A nanobody against a bacterial DUF4878 domain-containing protein

The most distinctive residue of the site was a phenylalanine on one of the target's helices, offering a broad, greasy ring among charged neighbors. The target was a bacterial DUF4878 domain-containing protein, and the binder was a 116-residue nanobody. All structures and binding outcomes here were computed, and none was measured.

Target sequence: MLTINDNTKKTLKDSLVLYYDALSCGDLIKLSTLMTRESYLITLEVLGFKHAFRNDEFKKLFKNIDSDENSLQKVESLISNDLAHEKRKHLINVISFESKGTDRVTVHYIEDTHPKKQYFSFSSDGWKIDYKAGRKKHY

Starting nanobody sequence: QVQLQESGGGLVQAGGSLRLSCAASGNTDSLSIMGWYRQAPGKEREFVAGIYGERSIYADSVKGRFTISRDNAKNTVYLQMNSLKPEDTAVYYCAAGPLGTYGYYWGQGTQVTVSS

This is the structural model for those sequences.
Amino acid sequence: MLTINDNTKKTLKDSLVLYYDALSCGDLIKLSTLMTRESYLITLEVLGFKHAFRNDEFKKLFKNIDSDENSLQKVESLISNDLAHEKRKHLINVISFESKGTDRVTVHYIEDTHPKKQYFSFSSDGWKIDYKAGRKKHY
Amino acid sequence: QVQLQESGGGLVQAGGSLRLSCAASGNTDSLSIMGWYRQAPGKEREFVAGIYGERSIYADSVKGRFTISRDNAKNTVYLQMNSLKPEDTAVYYCAAGPLGTYGYYWGQGTQVTVSS
């Protein structure tokens, strides 16, 4: 079986670190470059969970973020402000890389003291965080 | 069609602990995000904690005291509440939903009362 080369391991580790850095700073432009668009929009929904249940207006904004740039920009501003205010920081230690075919890798890591996984897929745009690569087996 | 049922509420003295459960039933395959809100008498419903996969988020007022967790095999989310304070008194509501629809299901609520 093809093993994951050291350059790919470095790329995936760097992407995971940058992902946490972007979250800590509220840098959503950077975050969006590290992930597939679908995973990025999912991330916005998860981070906005506390807003969507409280206010029907925010619920409508989140519903339209894939199709309406004005809605997306409003949600991004809200989420960026949340993240910058929270200033969440985590200690990240990569443990291992699990290849799933030629174009998908699961990175196993520790977030502070908790085991976590991050799912990556490869395409013409390079390696991206891709939650679909880990959700259902598509094969 | 999803139904959410909370349990585990009750009366507890300040400093005590309770564990809330929220079981999801029905067409649960699409439930991706789950969480807890609470509403004290005369106040607006407020966020407590949420969970998606391995990621948890907490309101500042409960960080370090409350822990959200999820058992996907049972389609159940839990809220472990430690070091309870009288201001934690509220009806606690489970919320859950699929990603991408931005519509969420709500449970009926469970009362938590913390006496001083």

Numbering runs sequentially along each chain and follows no antibody scheme. In the starting model, that phenylalanine, target F49, was surrounded by binder I33 from the CDR1 loop, Y104 from CDR3, and the framework residues Y37 and F47. Each trial altered the baseline, meaning the best design so far, and was compared with it.

Trial 1 combined Y52F in CDR2 with T101E in CDR3. Binder Y52 had rested against target I42 and V46 and hydrogen-bonded to R135, while T101 only grazed target K63. Predicted binding was weaker. The variant could not be placed reliably, so its contacts were unknown. Losing the tyrosine hydroxyl may have cost a hydrogen bond, but the added charge could also have been responsible.

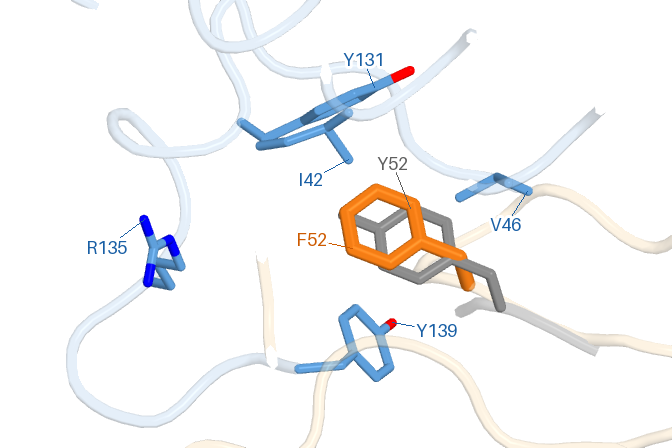
Y52F near target I42, V46 and R135, with the old side chain gray, the new one orange and the target's residues blue. Only one of the repeated predictions is pictured each time, with dashes for its possible hydrogen bonds; the text counts only contacts that most of the models share.

Trial 2 made two CDR3 substitutions, L99M and Y102W. Binder L99 had leaned on target I42 and E45, and Y102 on E45, F62 and K63. The pair weakened predicted binding greatly and left no dependable model of the complex. A more flexible chain or a larger ring may have fitted these helices poorly, though the two effects could not be separated.

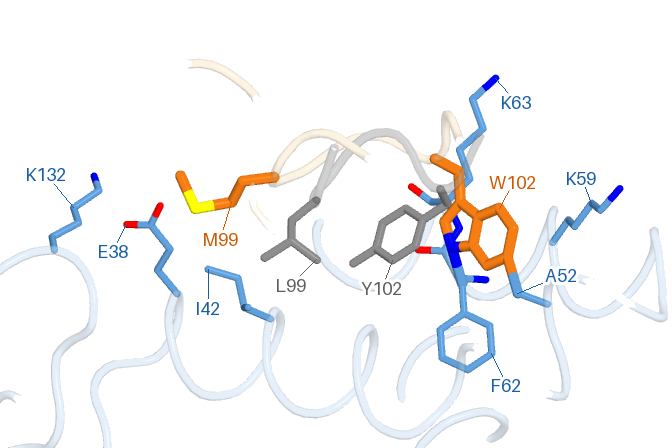
L99M and Y102W with target I42, F62 and K63.

Trial 3 paired I57F in CDR2 with Y102F. Binder I57 had lightly brushed target V46, F49 and R88, and Y102 lay against E45, F62 and K63. Predicted binding was essentially unchanged, and the baseline stayed. F57 settled against target V46 and F49, and F102 against A52, K59 and F62, while the salt bridge from binder E44 to target R54 disappeared. Gains and losses may have canceled.

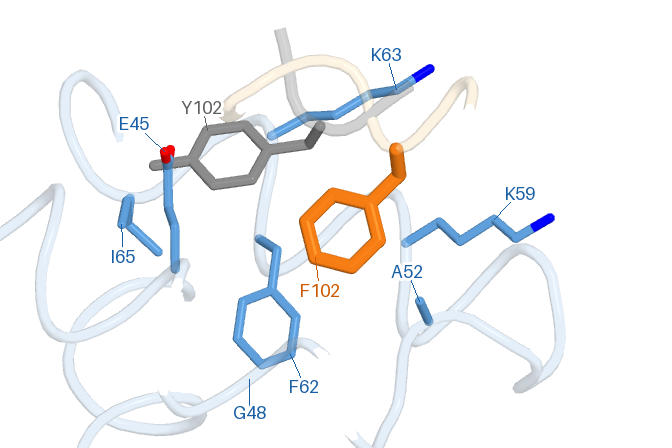
Y102F among target E45, A52, K59, F62 and K63.

Trial 4 introduced I33N and E54Y. Binder I33 had covered target V46 and F49, and E54, in CDR2, had hydrogen-bonded through its backbone to target K116. Binding was predicted to be much weaker, and no trustworthy pose emerged. A polar amide is a poor partner for hydrophobic side chains, and tyrosine removed an acid near a lysine, so either change was a plausible cause.

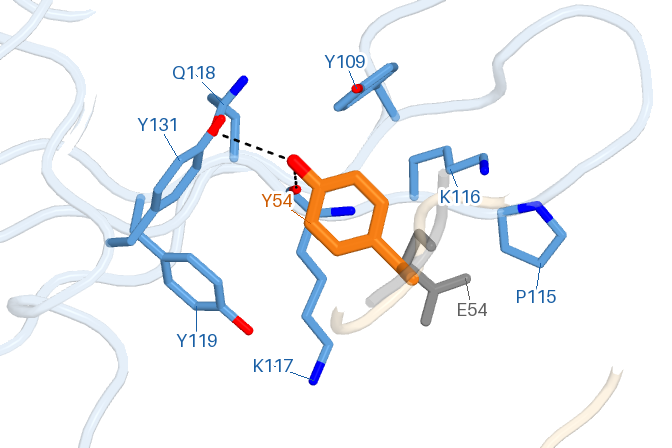
E54Y beside target K116, K117, Y119 and Y131.

Trial 5 changed neighboring CDR2 residues with G53E and E54D. Binder G53 had no consistent partner, and E54 had its backbone hydrogen bond to target K116. Predicted binding was stronger, and both substitutions entered the baseline. E53 still made no lasting contact, and D54 only skimmed target K117 and Y119, so the contacts did not explain the gain. Extra negative charge may have suited this lysine- and arginine-rich region.

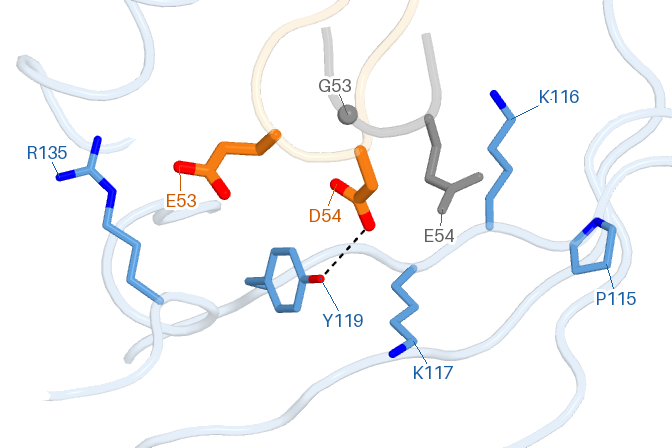
G53E and E54D near target K116, K117, Y119 and R135.

Trial 6 tested G35Y alone in CDR1, where the binder's glycine had made only slight contact with target F49. The result was weaker predicted binding. Y35 met F49 and hydrogen-bonded to target E45, but binder Y37 lost both its packing against F49 and its hydrogen bond to that residue's backbone. Binder F47 also left target K50. The new ring apparently made its contacts at the expense of existing ones.

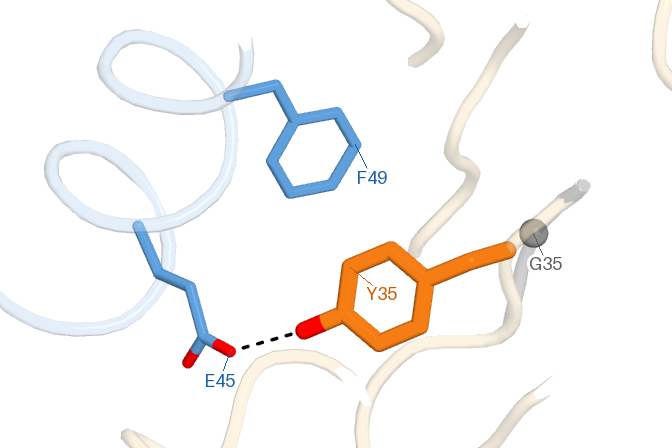
G35Y with target E45 and F49, the old binder laid onto the new pose.

Trial 7 combined G35Y with R55S in CDR2. Binder G35 had sat at the edge of target F49, and in this baseline R55 lay against target Y131. Predicted binding fell far below the baseline, and the binder's position was uncertain. Since G35Y had been unfavorable alone, it probably contributed, and the effect of serine by itself remained unknown.

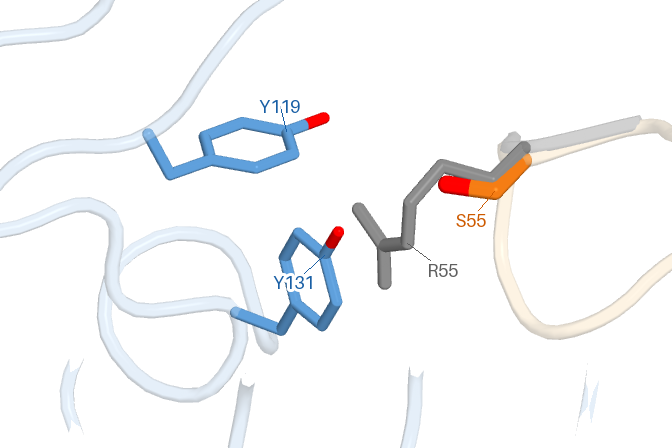
R55S near target Y119 and Y131, the variant laid onto the earlier design's pose.

Trial 8 made the substitution G50K in CDR2, at another binder glycine that just reached target F49. Much weaker binding was predicted, with no credible arrangement of the two chains. A long, charged side chain probably had neither room nor a suitable partner beside the target's ring.

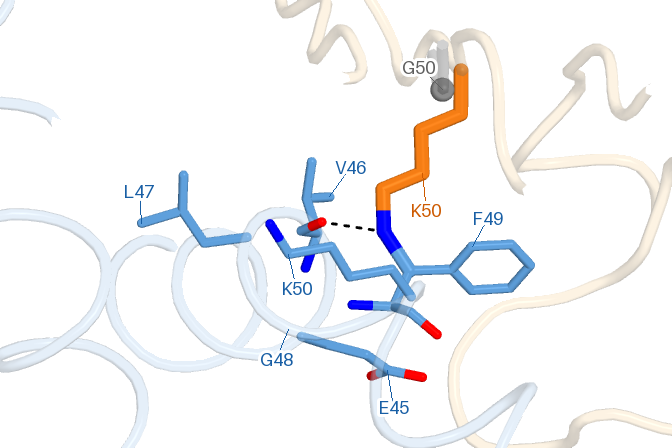
G50K beside target V46, F49 and K50.

Trial 9 tested R55G, removing the binder side chain that had rested on target Y131. Predicted binding became much stronger, and the substitution joined G53E and E54D in the baseline. The pose shifted, and G55 formed a backbone-to-backbone hydrogen bond with Y131. Binder Y52 gained a hydrogen bond to target E38, and F47 gained contact with V46, while I33 and Y37 gave up some of their hold on target F49. Glycine's small size and flexibility probably let the two backbones approach, and removing a positive charge near target K132 and R135 may also have helped.

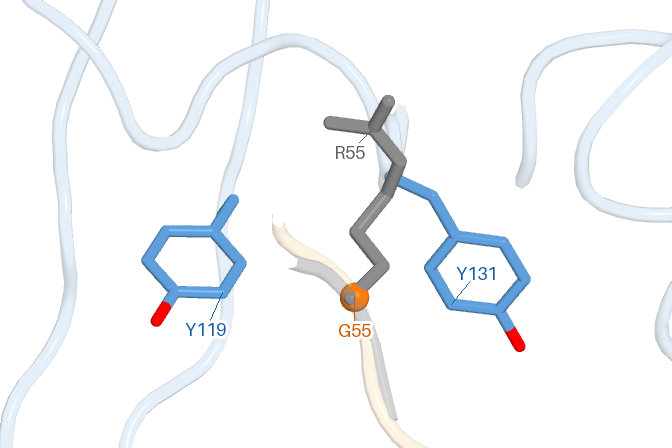
R55G with target Y119 and Y131, the old binder laid onto the new pose.

Trial 10 introduced G100R in CDR3, where the binder's backbone had hydrogen-bonded to target E45. This made predicted binding much weaker. The arginine only brushed target E38, E45 and K63. In the shifted pose, the backbone bond was gone, as was the salt bridge from binder E44 to target R54. Nearby acids evidently did not guarantee an ion pair, and the close backbone approach may have depended on glycine.

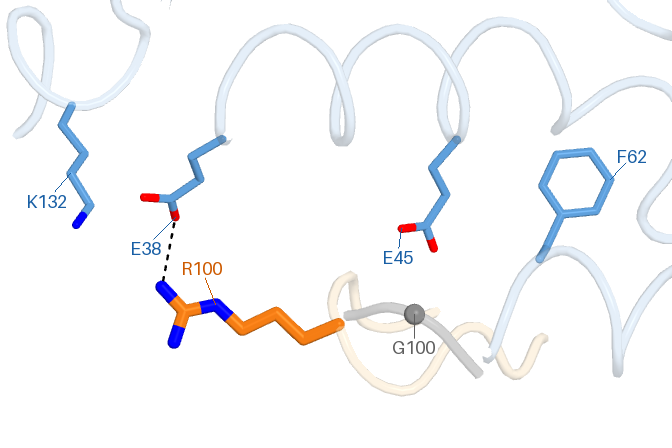
G100R near target E38, E45, F62 and K132.

Trial 11 removed two hydroxyls with Y52F and Y102F. Binder Y52 had hydrogen-bonded to target E38 and touched I42, Y131 and K132. Y102 had bonded to the backbone of target E45 and nestled among F49, A52, F58, K59 and F62. Predicted binding weakened sharply. The pose moved, leaving F52 against target V46 and F102 against E45, F62 and K63. Both hydrogen bonds were lost, suggesting that one or both had helped position the loops.

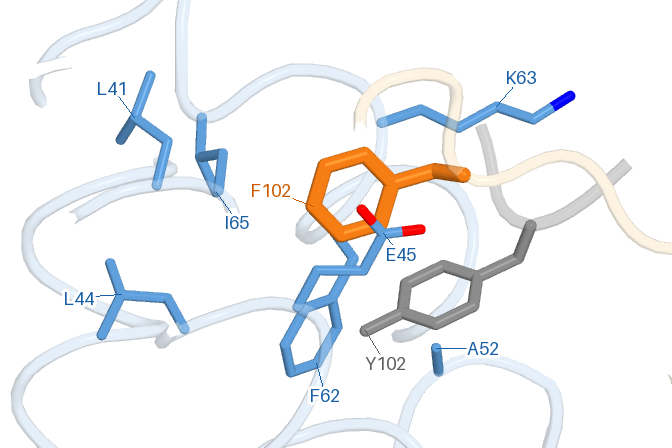
Y102F among target E45, A52, F62 and K63.

Trial 12 tried I57F alone. Binder I57 by then spanned target V46 and Y131. The prediction was for far weaker binding. The nanobody adopted a different pose, in which F57 kept V46 but lost Y131. The substitution had been tolerated alongside Y102F in trial 3, when this position made only light contact, so the closer fit of the newer baseline may have left no room for a ring.

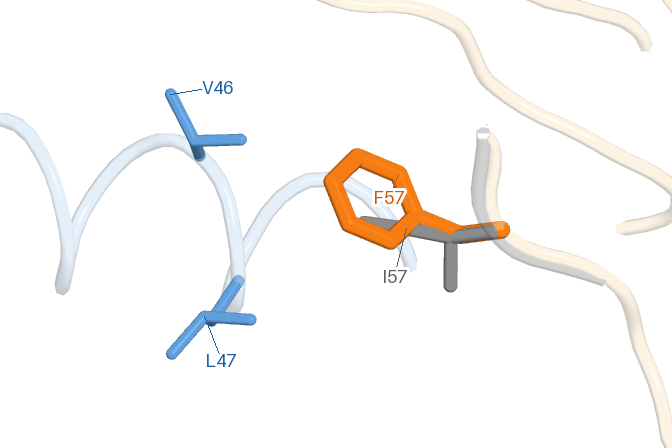
I57F with target V46 and L47, the old binder laid onto the new pose.

Trial 13 paired I33V with G35Y. Binder I33 had only fringed target I42, E45 and V46, and G35 had no regular contact. Predicted binding dropped steeply, and the complex could not be modeled with confidence. Every variant carrying Y35 had fared worse than its baseline, which pointed toward its bulk, although valine's share was unresolved.

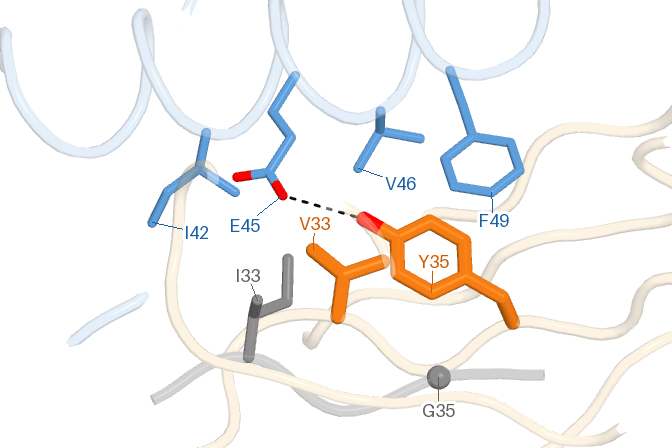
I33V and G35Y near target I42, E45, V46 and F49.

Trial 14 isolated Y102F. The binder's tyrosine had bonded to the backbone of target E45, with its ring against E45, F49, A52, F58, K59 and F62. Binding was predicted to be far weaker. F102 kept all those ring contacts but lost the hydrogen bond, and elsewhere binder K63 lost its packing against target E111. The hydroxyl therefore seemed important in this pose. In trial 3, the starting tyrosine had no such bond to lose, which may explain the different result.

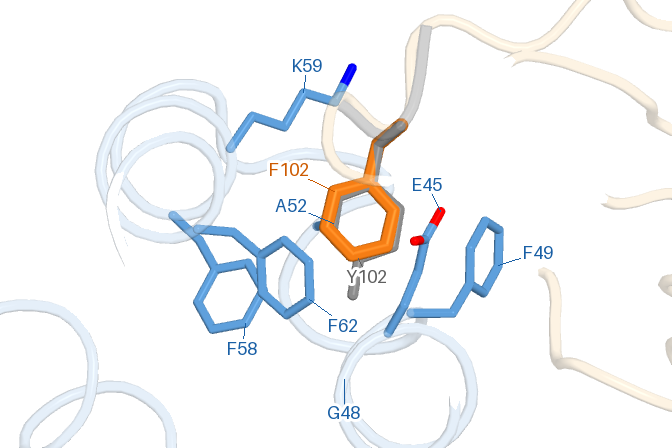
Y102F among target E45, F49, A52, F58, K59 and F62.

Trial 15 made the CDR2 substitution Y58V. Binder Y58 had only glancing contact with target R88 and K116. Predicted binding was much weaker. Valine found no stable partner, binder E44 lost its salt bridge to target R54, and Y52 lost its packing against target E38. These distant changes suggested that the tyrosine supported the binder's shape or orientation.

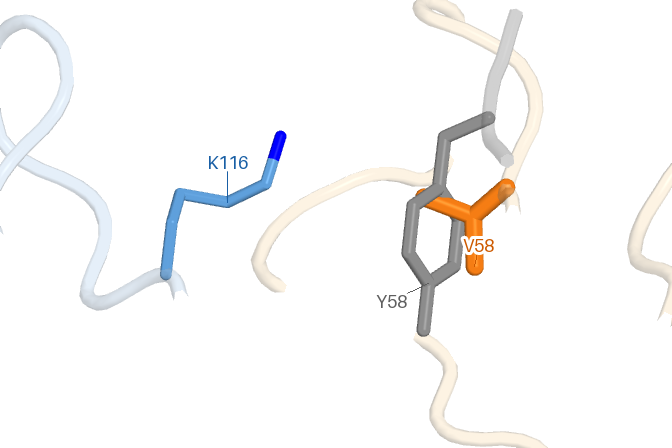
Y58V near target K116.

Trial 16 placed G97L in CDR3, at a binder glycine with no persistent target contact. A large loss of predicted binding followed, and no reliable pose was found. Contacts offered no explanation, but leucine may have crowded the loop or restricted the backbone shape that presented G100 and Y102.

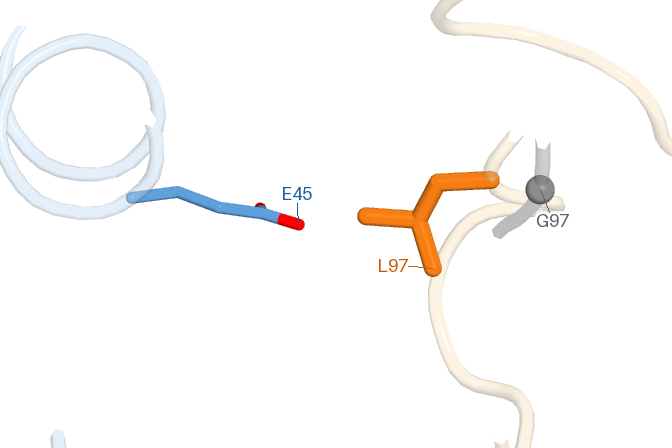
G97L near target E45, the variant laid onto the earlier design's pose.

Trial 17 tested Y58L, again replacing the binder tyrosine that grazed target R88 and K116. Predicted binding came out far weaker. Leucine made no sustained contact, and salt bridges were lost from binder E44 to target R54 and from binder E53 to target R135. As with valine, an aliphatic side chain seemed unable to provide the tyrosine's indirect support.

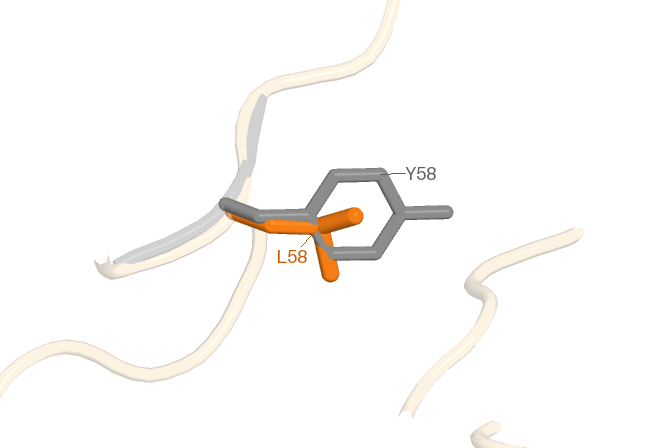
Y58L, with no target residue close enough to be drawn.

The best design overall came from trial 9 and carried G53E, E54D and R55G. Its interface was modeled with confidence, and its predicted binding was much stronger than that of the starting nanobody.

Final nanobody sequence: QVQLQESGGGLVQAGGSLRLSCAASGNTDSLSIMGWYRQAPGKEREFVAGIYEDGSIYADSVKGRFTISRDNAKNTVYLQMNSLKPEDTAVYYCAAGPLGTYGYYWGQGTQVTVSS

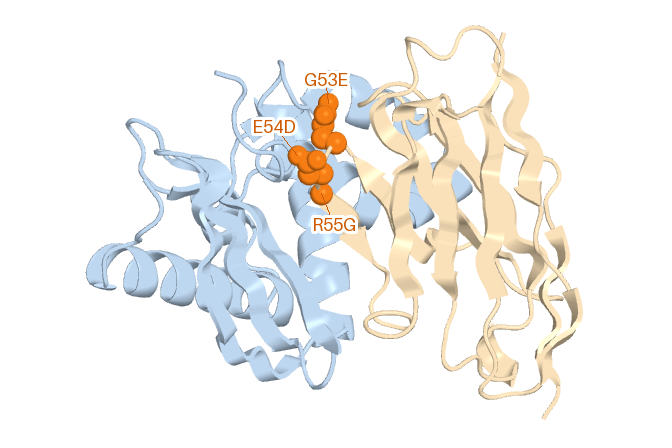
The whole final complex, with the target pale blue, the binder pale orange and the side chains that differ from the start as orange spheres.

Against the target loop from Y131 to R135, the predictions favored an acidic, compact CDR2. Binder E53 and D54 formed salt bridges to target R135, while D54 and G55 bonded backbone to backbone with Y131. Only the glycine's benefit was isolated. Beside them, binder Y52 supplied a hydroxyl to target E38, and I57 fitted against V46 and Y131.

On the target's helices, the predictions favored tyrosine at binder 102, providing both a ring and a hydrogen bond, and glycine at 100 beside target E45. Binder Y37 and W106 covered target F49, and L99 met I42. Framework salt bridges completed the interface, joining binder E44, D60 and K63 to target R54, R88 and E111, respectively, although these positions were never varied.

The predictions argued against bulky replacements for binder glycines 35, 50, 97 and 100, against phenylalanine at 57 or 102 in the final pose, and against valine or leucine in place of Y58. Overall, they favored close backbone approaches and well-placed hydrogen bonds over added bulk.